Fitting a minibinder to a histidine kinase domain

How can a small protein cover a long, greasy stretch of helices while accommodating the charged side chains along its edge? That is the problem posed by this target, a signal transduction histidine kinase dimerisation/phosphoacceptor domain-containing protein from Bacteroidota.

The target sequence, possibly a single domain of that protein: MTITEPHNTEELKAALEQLKSHISRIQHDLNNPLSVVSGNVELLKELAIALNVYADVEDPLEDMGAALDKLTEQVDRLMVIRSMLSNLSEKL

The starting binder, 68 residues with two helices: SSRRSSSSTPLARRLRSIVDRLREVQDDLDDLADDTEDFIEAARAGRLTLSSILRATPAFKQFAIRHL

All structures and binding outcomes here are computed predictions rather than measurements. Each variant is compared with the parent sequence, meaning the best design so far, and its substitutions are carried forward only where stated. Residues belong to the binder unless marked as the target's.

Problem: What does reversing a charge in the first helix, Arg23→Glu, do?

Solution: Predicted binding is improved, and this variant becomes the parent sequence. Arginine only grazes target Asp63, glutamate only grazes target Ala67, and Phe39 loses contact with target Leu16. These contacts do not explain the gain.

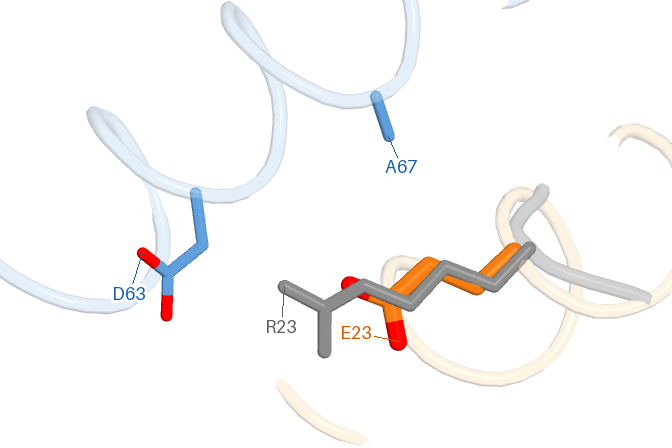
Arg23→Glu near target Asp63 and Ala67, with the old side chain gray, the new one orange and target residues blue. Throughout, dashed lines are the polar contacts of just the one model drawn; a bond that most other predictions lack is treated as absent in the text.

Problem: How does Phe60→Leu fare in the second helix?

Solution: The predicted effect is strongly negative. The phenyl ring lies against target Leu19, His22, Ile23 and Ile26, whereas the leucine variant cannot be placed reliably. Lost ring contacts may matter in this sequence, but that does not establish a need for a ring.

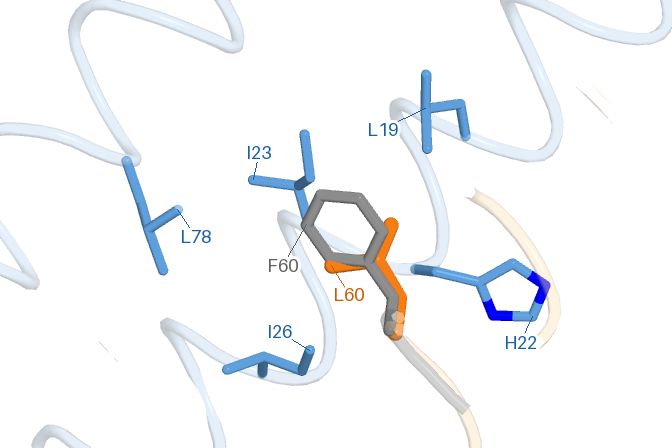
Phe60→Leu among target Leu19, His22, Ile23, Ile26 and Leu78.

Problem: What follows from Thr36→Leu, which trades a small polar side chain in the first helix for a larger hydrocarbon?

Solution: It is predicted to boost binding and joins the parent sequence. Threonine meets target Ile81, while leucine spans target Ile23 and Ile81, probably filling the nonpolar space between them better. Among other shifts, Phe39 regains target Leu16, and Ile40 exchanges target Leu88 for Ile81.

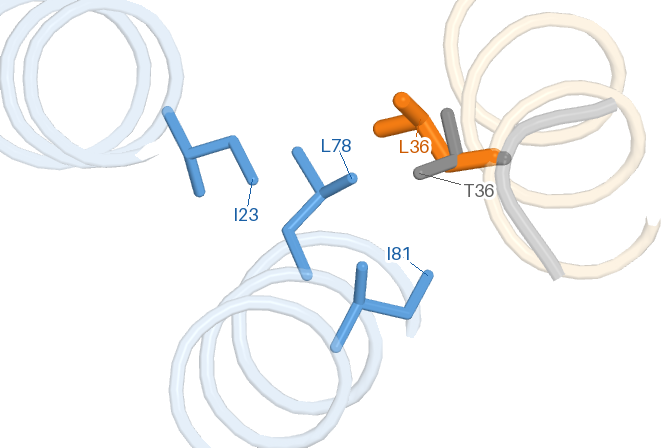
Thr36→Leu beside target Ile23, Leu78 and Ile81.

Problem: Does swapping isomers in the first helix, Leu29→Ile, matter?

Solution: This variant is predicted to bind more weakly. The side chain keeps target Gln74 but trades target Leu30 for Leu78, and Ile40 loses target Ile81. Branching nearer the backbone seems to put the bulk in a less useful place.

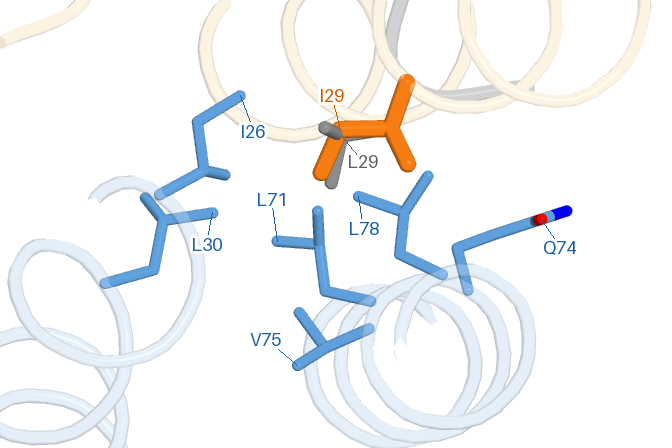
Leu29→Ile with nearby target residues, including Leu30, Gln74 and Leu78.

Problem: What about Leu22→Trp + Asp34→Gln + Glu37→Leu + Leu68→Ala, in the first helix and at the chain's end?

Solution: Predicted binding is sharply reduced, with no dependable bound arrangement. In the parent sequence, Leu22 rests against target Ala67, Leu68 and Leu71, both acids form salt bridges with target Arg77, and binder Leu68 meets target Asp29. Crowding by tryptophan and lost charge pairing are plausible causes that cannot be separated here.

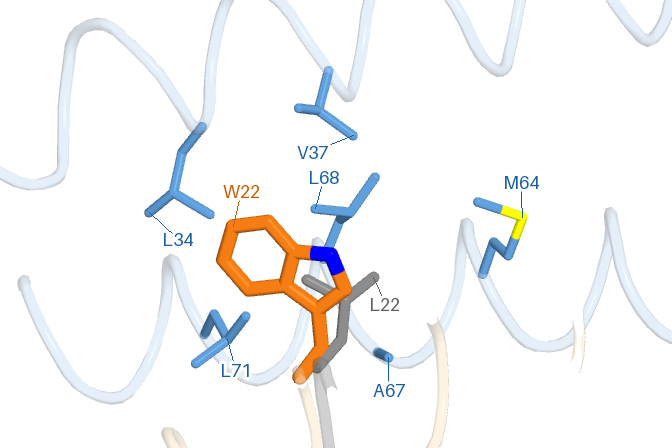
Leu22→Trp amid target residues including Met64, Ala67, Leu68 and Leu71.

Problem: How does a larger ring in the second helix, Phe60→Trp, behave?

Solution: It is predicted to diminish binding greatly. Tryptophan keeps target Ile23 and Ile26 and reaches target Leu78, but gives up target Leu19 and His22. Leu29 also loses target Leu30, suggesting that the bulkier ring disturbs the surrounding fit.

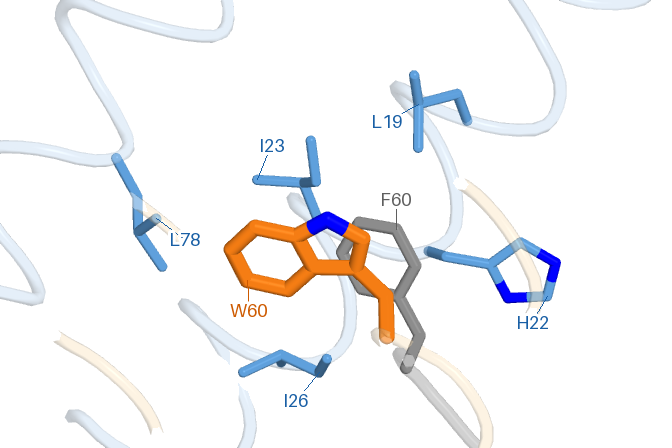
Phe60→Trp among target Leu19, His22, Ile23, Ile26 and Leu78.

Problem: What happens with Leu22→Phe alone in the first helix?

Solution: The predicted effect is negative. The ring retains target Ala67, Leu68 and Leu71 and adds target Val37 and Met64, yet Asp30 sits less snugly against target Gln74 and Ile40 loses target Ile81. Extra bulk here may cost fit farther along the helix.

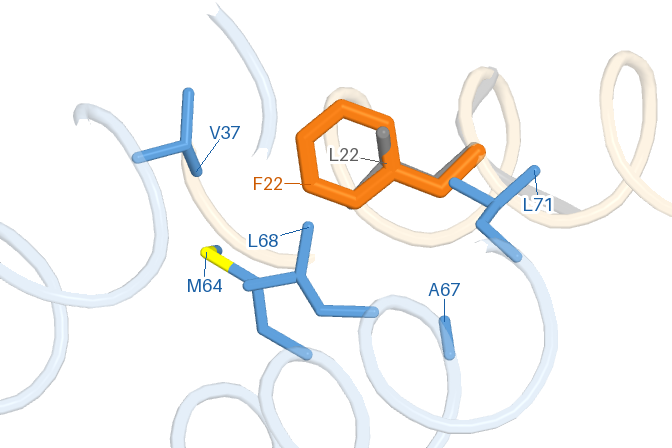
Leu22→Phe with target Val37, Met64, Ala67, Leu68 and Leu71.

Problem: Glu37→Asp shortens an acid in the first helix by one carbon. What is the result?

Solution: The variant is predicted to bind much more weakly. The salt bridge to target Arg77 survives, but contact with target Ile81 disappears. Glutamate's length apparently lets it pair a charge and cover a nonpolar neighbor at once.

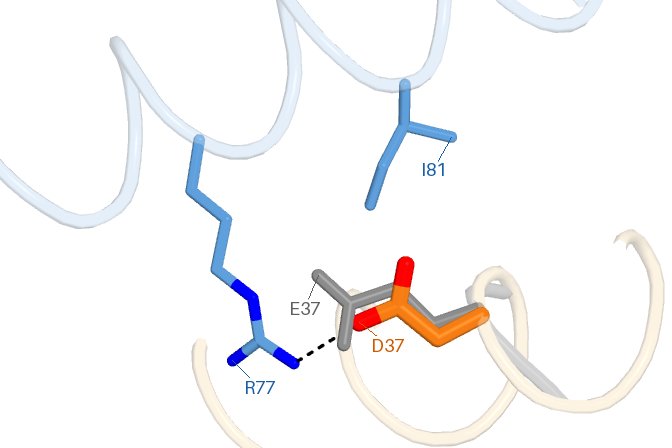
Glu37→Asp beside target Arg77 and Ile81.

Problem: How does Ser1→Tyr + Leu15→Ala + Leu22→Ile + Phe63→Val fare, across the opening loop and both helices?

Solution: Predicted binding is greatly reduced. Ala15 keeps target Pro60 and Met64 but loses target Val57 and Leu61, and Val63 loses target Leu30. Ile22 keeps leucine's partners, while Tyr1 just brushes target Asp56. Thinner hydrophobic coverage is a likely cause, though no substitution is isolated.

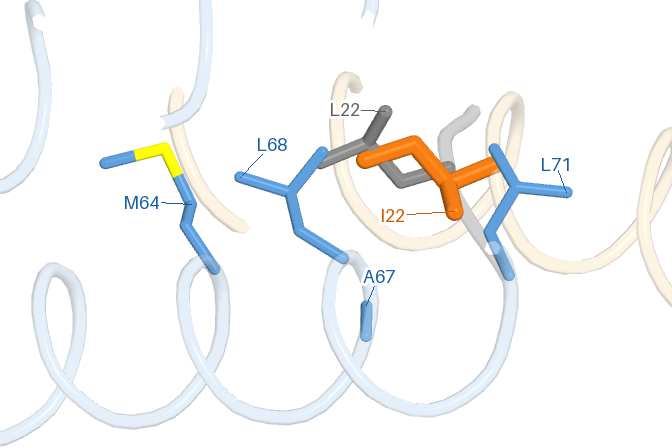
Leu22→Ile with target Met64, Ala67, Leu68 and Leu71.

Problem: What comes of Gln26→Arg + Leu36→Gln + Glu37→Ile + Leu68→Val, in the first helix and closing loop?

Solution: The predicted effect is heavily negative, and the binder's placement becomes uncertain. Arginine replaces a glutamine lying against target Lys70 and Leu71, position 36 turns polar where it faced target Ile23 and Ile81, and position 37 loses the charge that paired with target Arg77. Any of these could contribute, as could shortening the residue beside target Asp29.

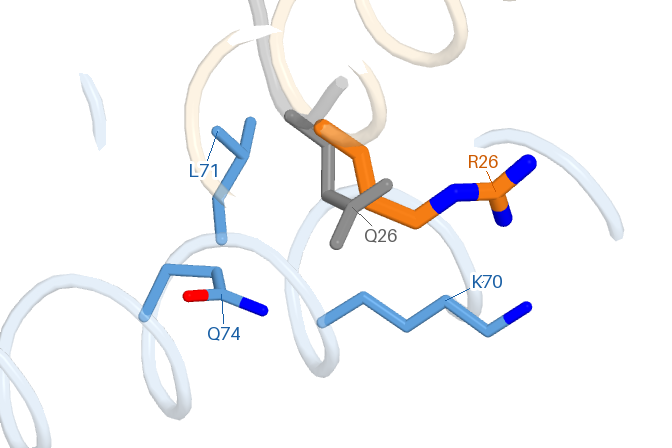
Gln26→Arg near target Lys70, Leu71 and Gln74, with the variant overlaid on the earlier design's pose.

Problem: And Ser1→Ala + Glu37→Gln + Ile53→Met + Phe60→Leu, spread over the opening loop and both helices?

Solution: Together they are predicted to diminish binding markedly. Gln37 loses the salt bridge and only skims target Arg77, Ile81 and Met84. Met53 adds target Leu12 and Leu19, Leu60 keeps the ring's partners, and Ala1 stays free. The lost charge is suspect, but so is Leu60, which fares badly alone.

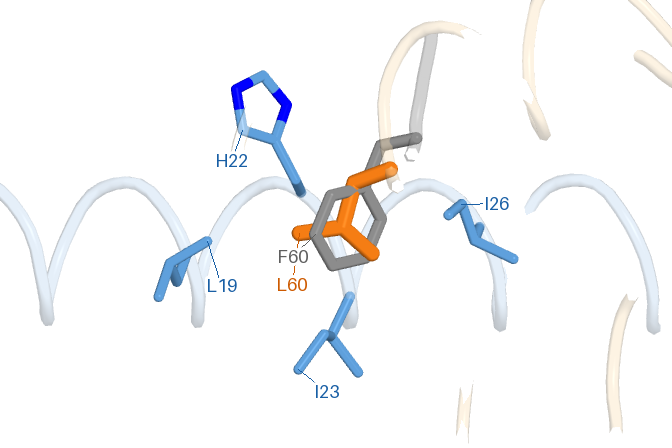
Phe60→Leu beside target Leu19, His22, Ile23 and Ile26.

Problem: What does the isomer swap Leu36→Ile do in the first helix?

Solution: This variant is predicted to bind far more weakly. Leucine bridges target Ile23 and Ile81, while isoleucine yields no trustworthy complex. Shape seems to count beyond greasiness, although branching near the backbone cannot be the whole explanation, since the original threonine shares it.

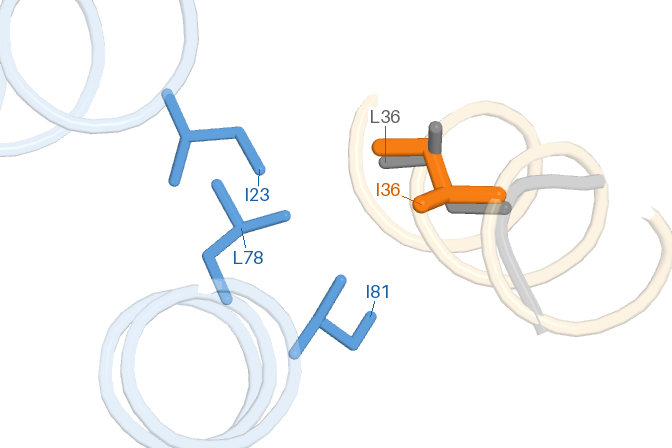
Leu36→Ile beside target Ile23, Leu78 and Ile81.

Problem: What results from Val19→Ala + Asp30→Glu + Phe60→Ala + Lys61→Ile, a pair in each helix?

Solution: The predicted effect is positive, and all four enter the parent sequence. Ile61 settles against target His22, where lysine has no lasting contact, while Ala60 only grazes target Leu19, His22 and Ile26. Ala19 keeps target Pro60 and Met64 but leaves target Asp63. Glu30 stays against target Gln74, losing the hydrogen bond to it and the salt bridge to target Arg77. Isoleucine may compensate for the missing ring, but no single substitution can take the credit.

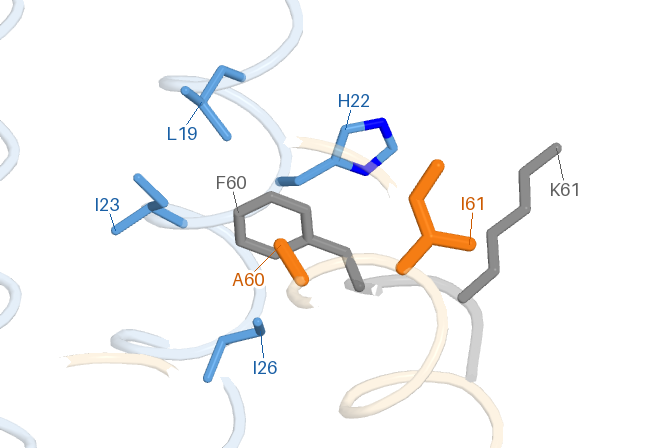
Phe60→Ala + Lys61→Ile with target Leu19, His22, Ile23 and Ile26.

Problem: How does Leu11→Ile + Leu32→Ile + Ala60→Lys + Ala64→Glu fare, with isomers in the first helix and charges in the second?

Solution: Predicted binding is reduced. Ile11 loosens its hold on target Val57, and positions 32, 60 and 64 lose their light contacts around target Ile26. Charges may suit that largely nonpolar patch poorly, though the isomers could also be responsible.

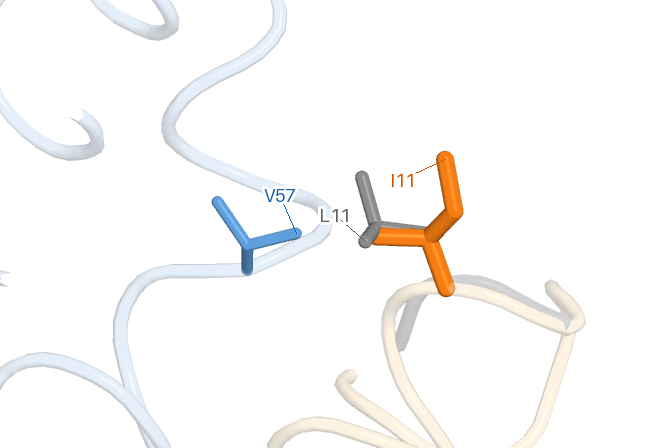
Leu11→Ile beside target Val57.

Problem: What does Glu37→Pro do within the first helix?

Solution: It is predicted to diminish binding severely, leaving no reliable placement. Proline removes the side chain that engages target Arg77 and Ile81 and, lacking a backbone amide hydrogen, probably disrupts the helix too.

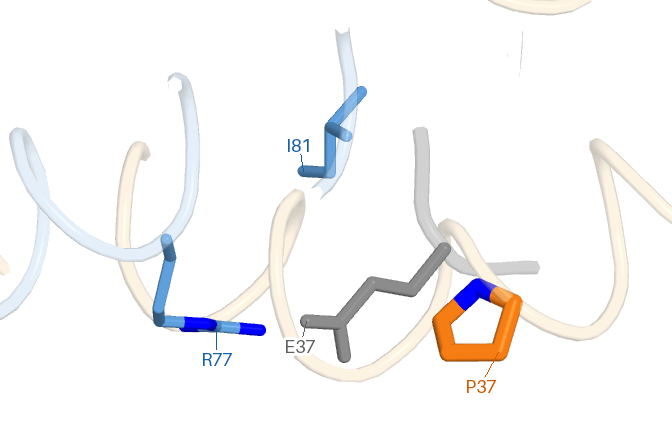
Glu37→Pro near target Arg77 and Ile81, with the variant overlaid on the earlier design's pose.

Problem: What about Ala12→Gly, early in the same helix?

Solution: Predicted binding is essentially unchanged, so the parent sequence stands. Alanine merely brushes target Asp56, Val57 and Pro60, and glycine still skims target Asp56 and Pro60. The methyl group appears to contribute little.

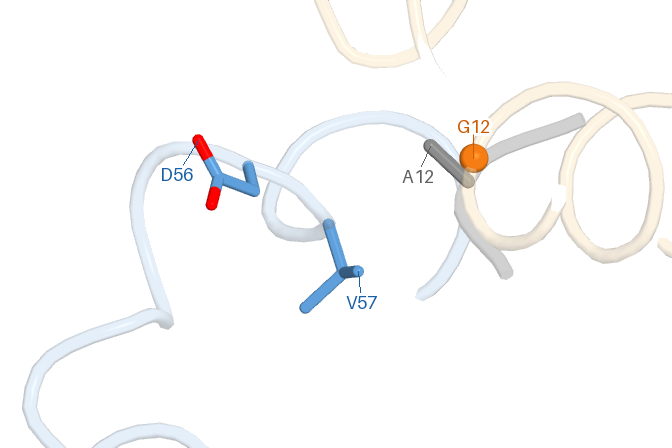
Ala12→Gly near target Asp56 and Val57.

Problem: What follows from Ser5→Ala + Ile18→Val + Ala33→Leu + Ser51→Ala, in the opening loop and both helices?

Solution: The predicted effect is about neutral, and none is kept. Leu33 adds target Gln74 and Leu78 to its contact with target Arg77, and Glu30 gains a hydrogen bond and salt bridge, but Leu29 loses target Leu30 and Leu71. Val18 retains target Met64, while positions 5 and 51 remain peripheral. Gains and losses may cancel.

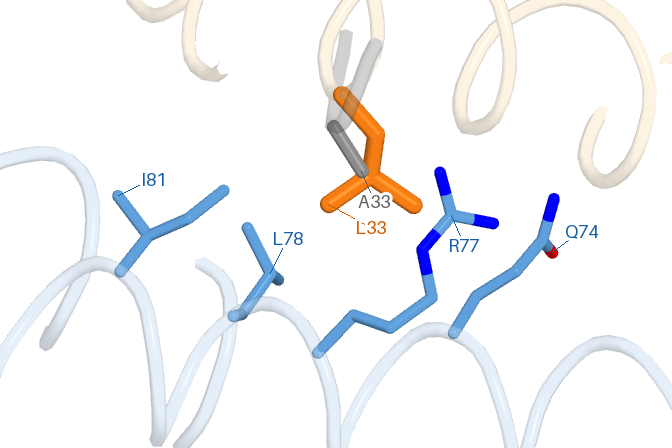
Ala33→Leu with target Gln74, Arg77, Leu78 and Ile81.

Problem: Does adding a charge to the opening loop, Ser7→Asp, matter?

Solution: Predicted binding is about the same, and serine stays. Neither side chain engages the target steadily, which probably explains the indifference.

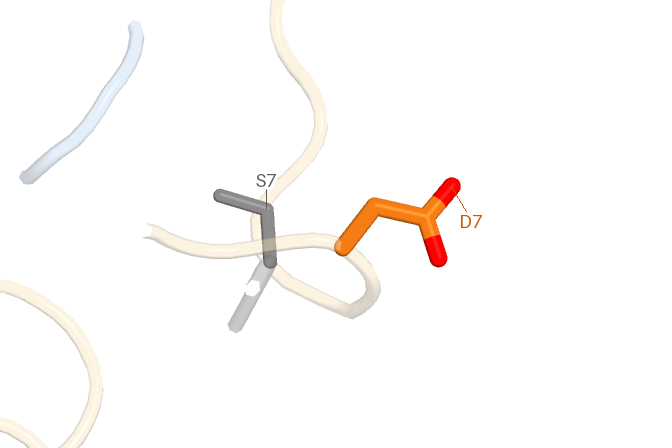
Ser7→Asp, with no target residue near enough to draw.

Problem: And removing a charge from the second helix, Arg55→Ala?

Solution: This leaves predicted binding practically unchanged and is not carried forward. Neither residue has a lasting target partner, so there is presumably little to lose.

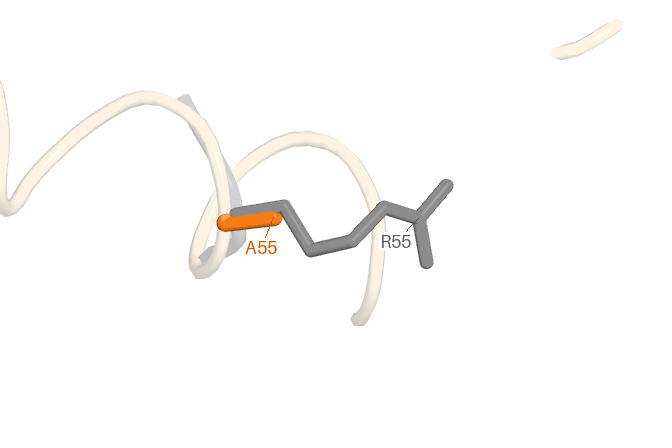
Arg55→Ala, with no target residue within drawing range.

The best design overall carries Val19→Ala + Arg23→Glu + Asp30→Glu + Thr36→Leu + Phe60→Ala + Lys61→Ile. It is predicted to bind far more tightly than the starting binder, with a confidently modelled interface.

Its sequence: SSRRSSSSTPLARRLRSIADRLEEVQDDLEDLADDLEDFIEAARAGRLTLSSILRATPAAIQFAIRHL

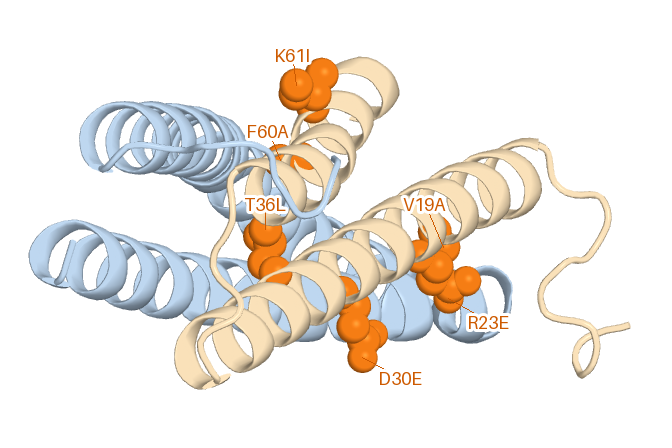
The whole final complex, with the target pale blue, the binder pale orange and side chains that differ from the start as orange spheres.

What, then, does this target want? The predictions favor a long hydrophobic stripe on the first helix: Leu11 and Leu15 around target Val57, Leu22 against target Met64 and Leu68, Leu29 against target Leu30 and Leu71, Leu36 between target Ile23 and Ile81, and Phe39 and Ile40 by target Leu85. Leucine is the best of the side chains tried at 22, 29 and 36. Beside the stripe, Asp34 and Glu37 pair with target Arg77, and position 37 does best with both the charge and the length of glutamate.

In the second helix, Ile53 and Phe63 cover nonpolar patches around target Leu16 and Ile26. Ala60 with Ile61 against target His22 is favored as part of a combined change, while positions 7, 12 and 55 tolerate the substitutions tried. The predictions argue against aromatic bulk at 22, isoleucine at 29 or 36, leucine or tryptophan in place of Phe60, and aspartate or proline at 37.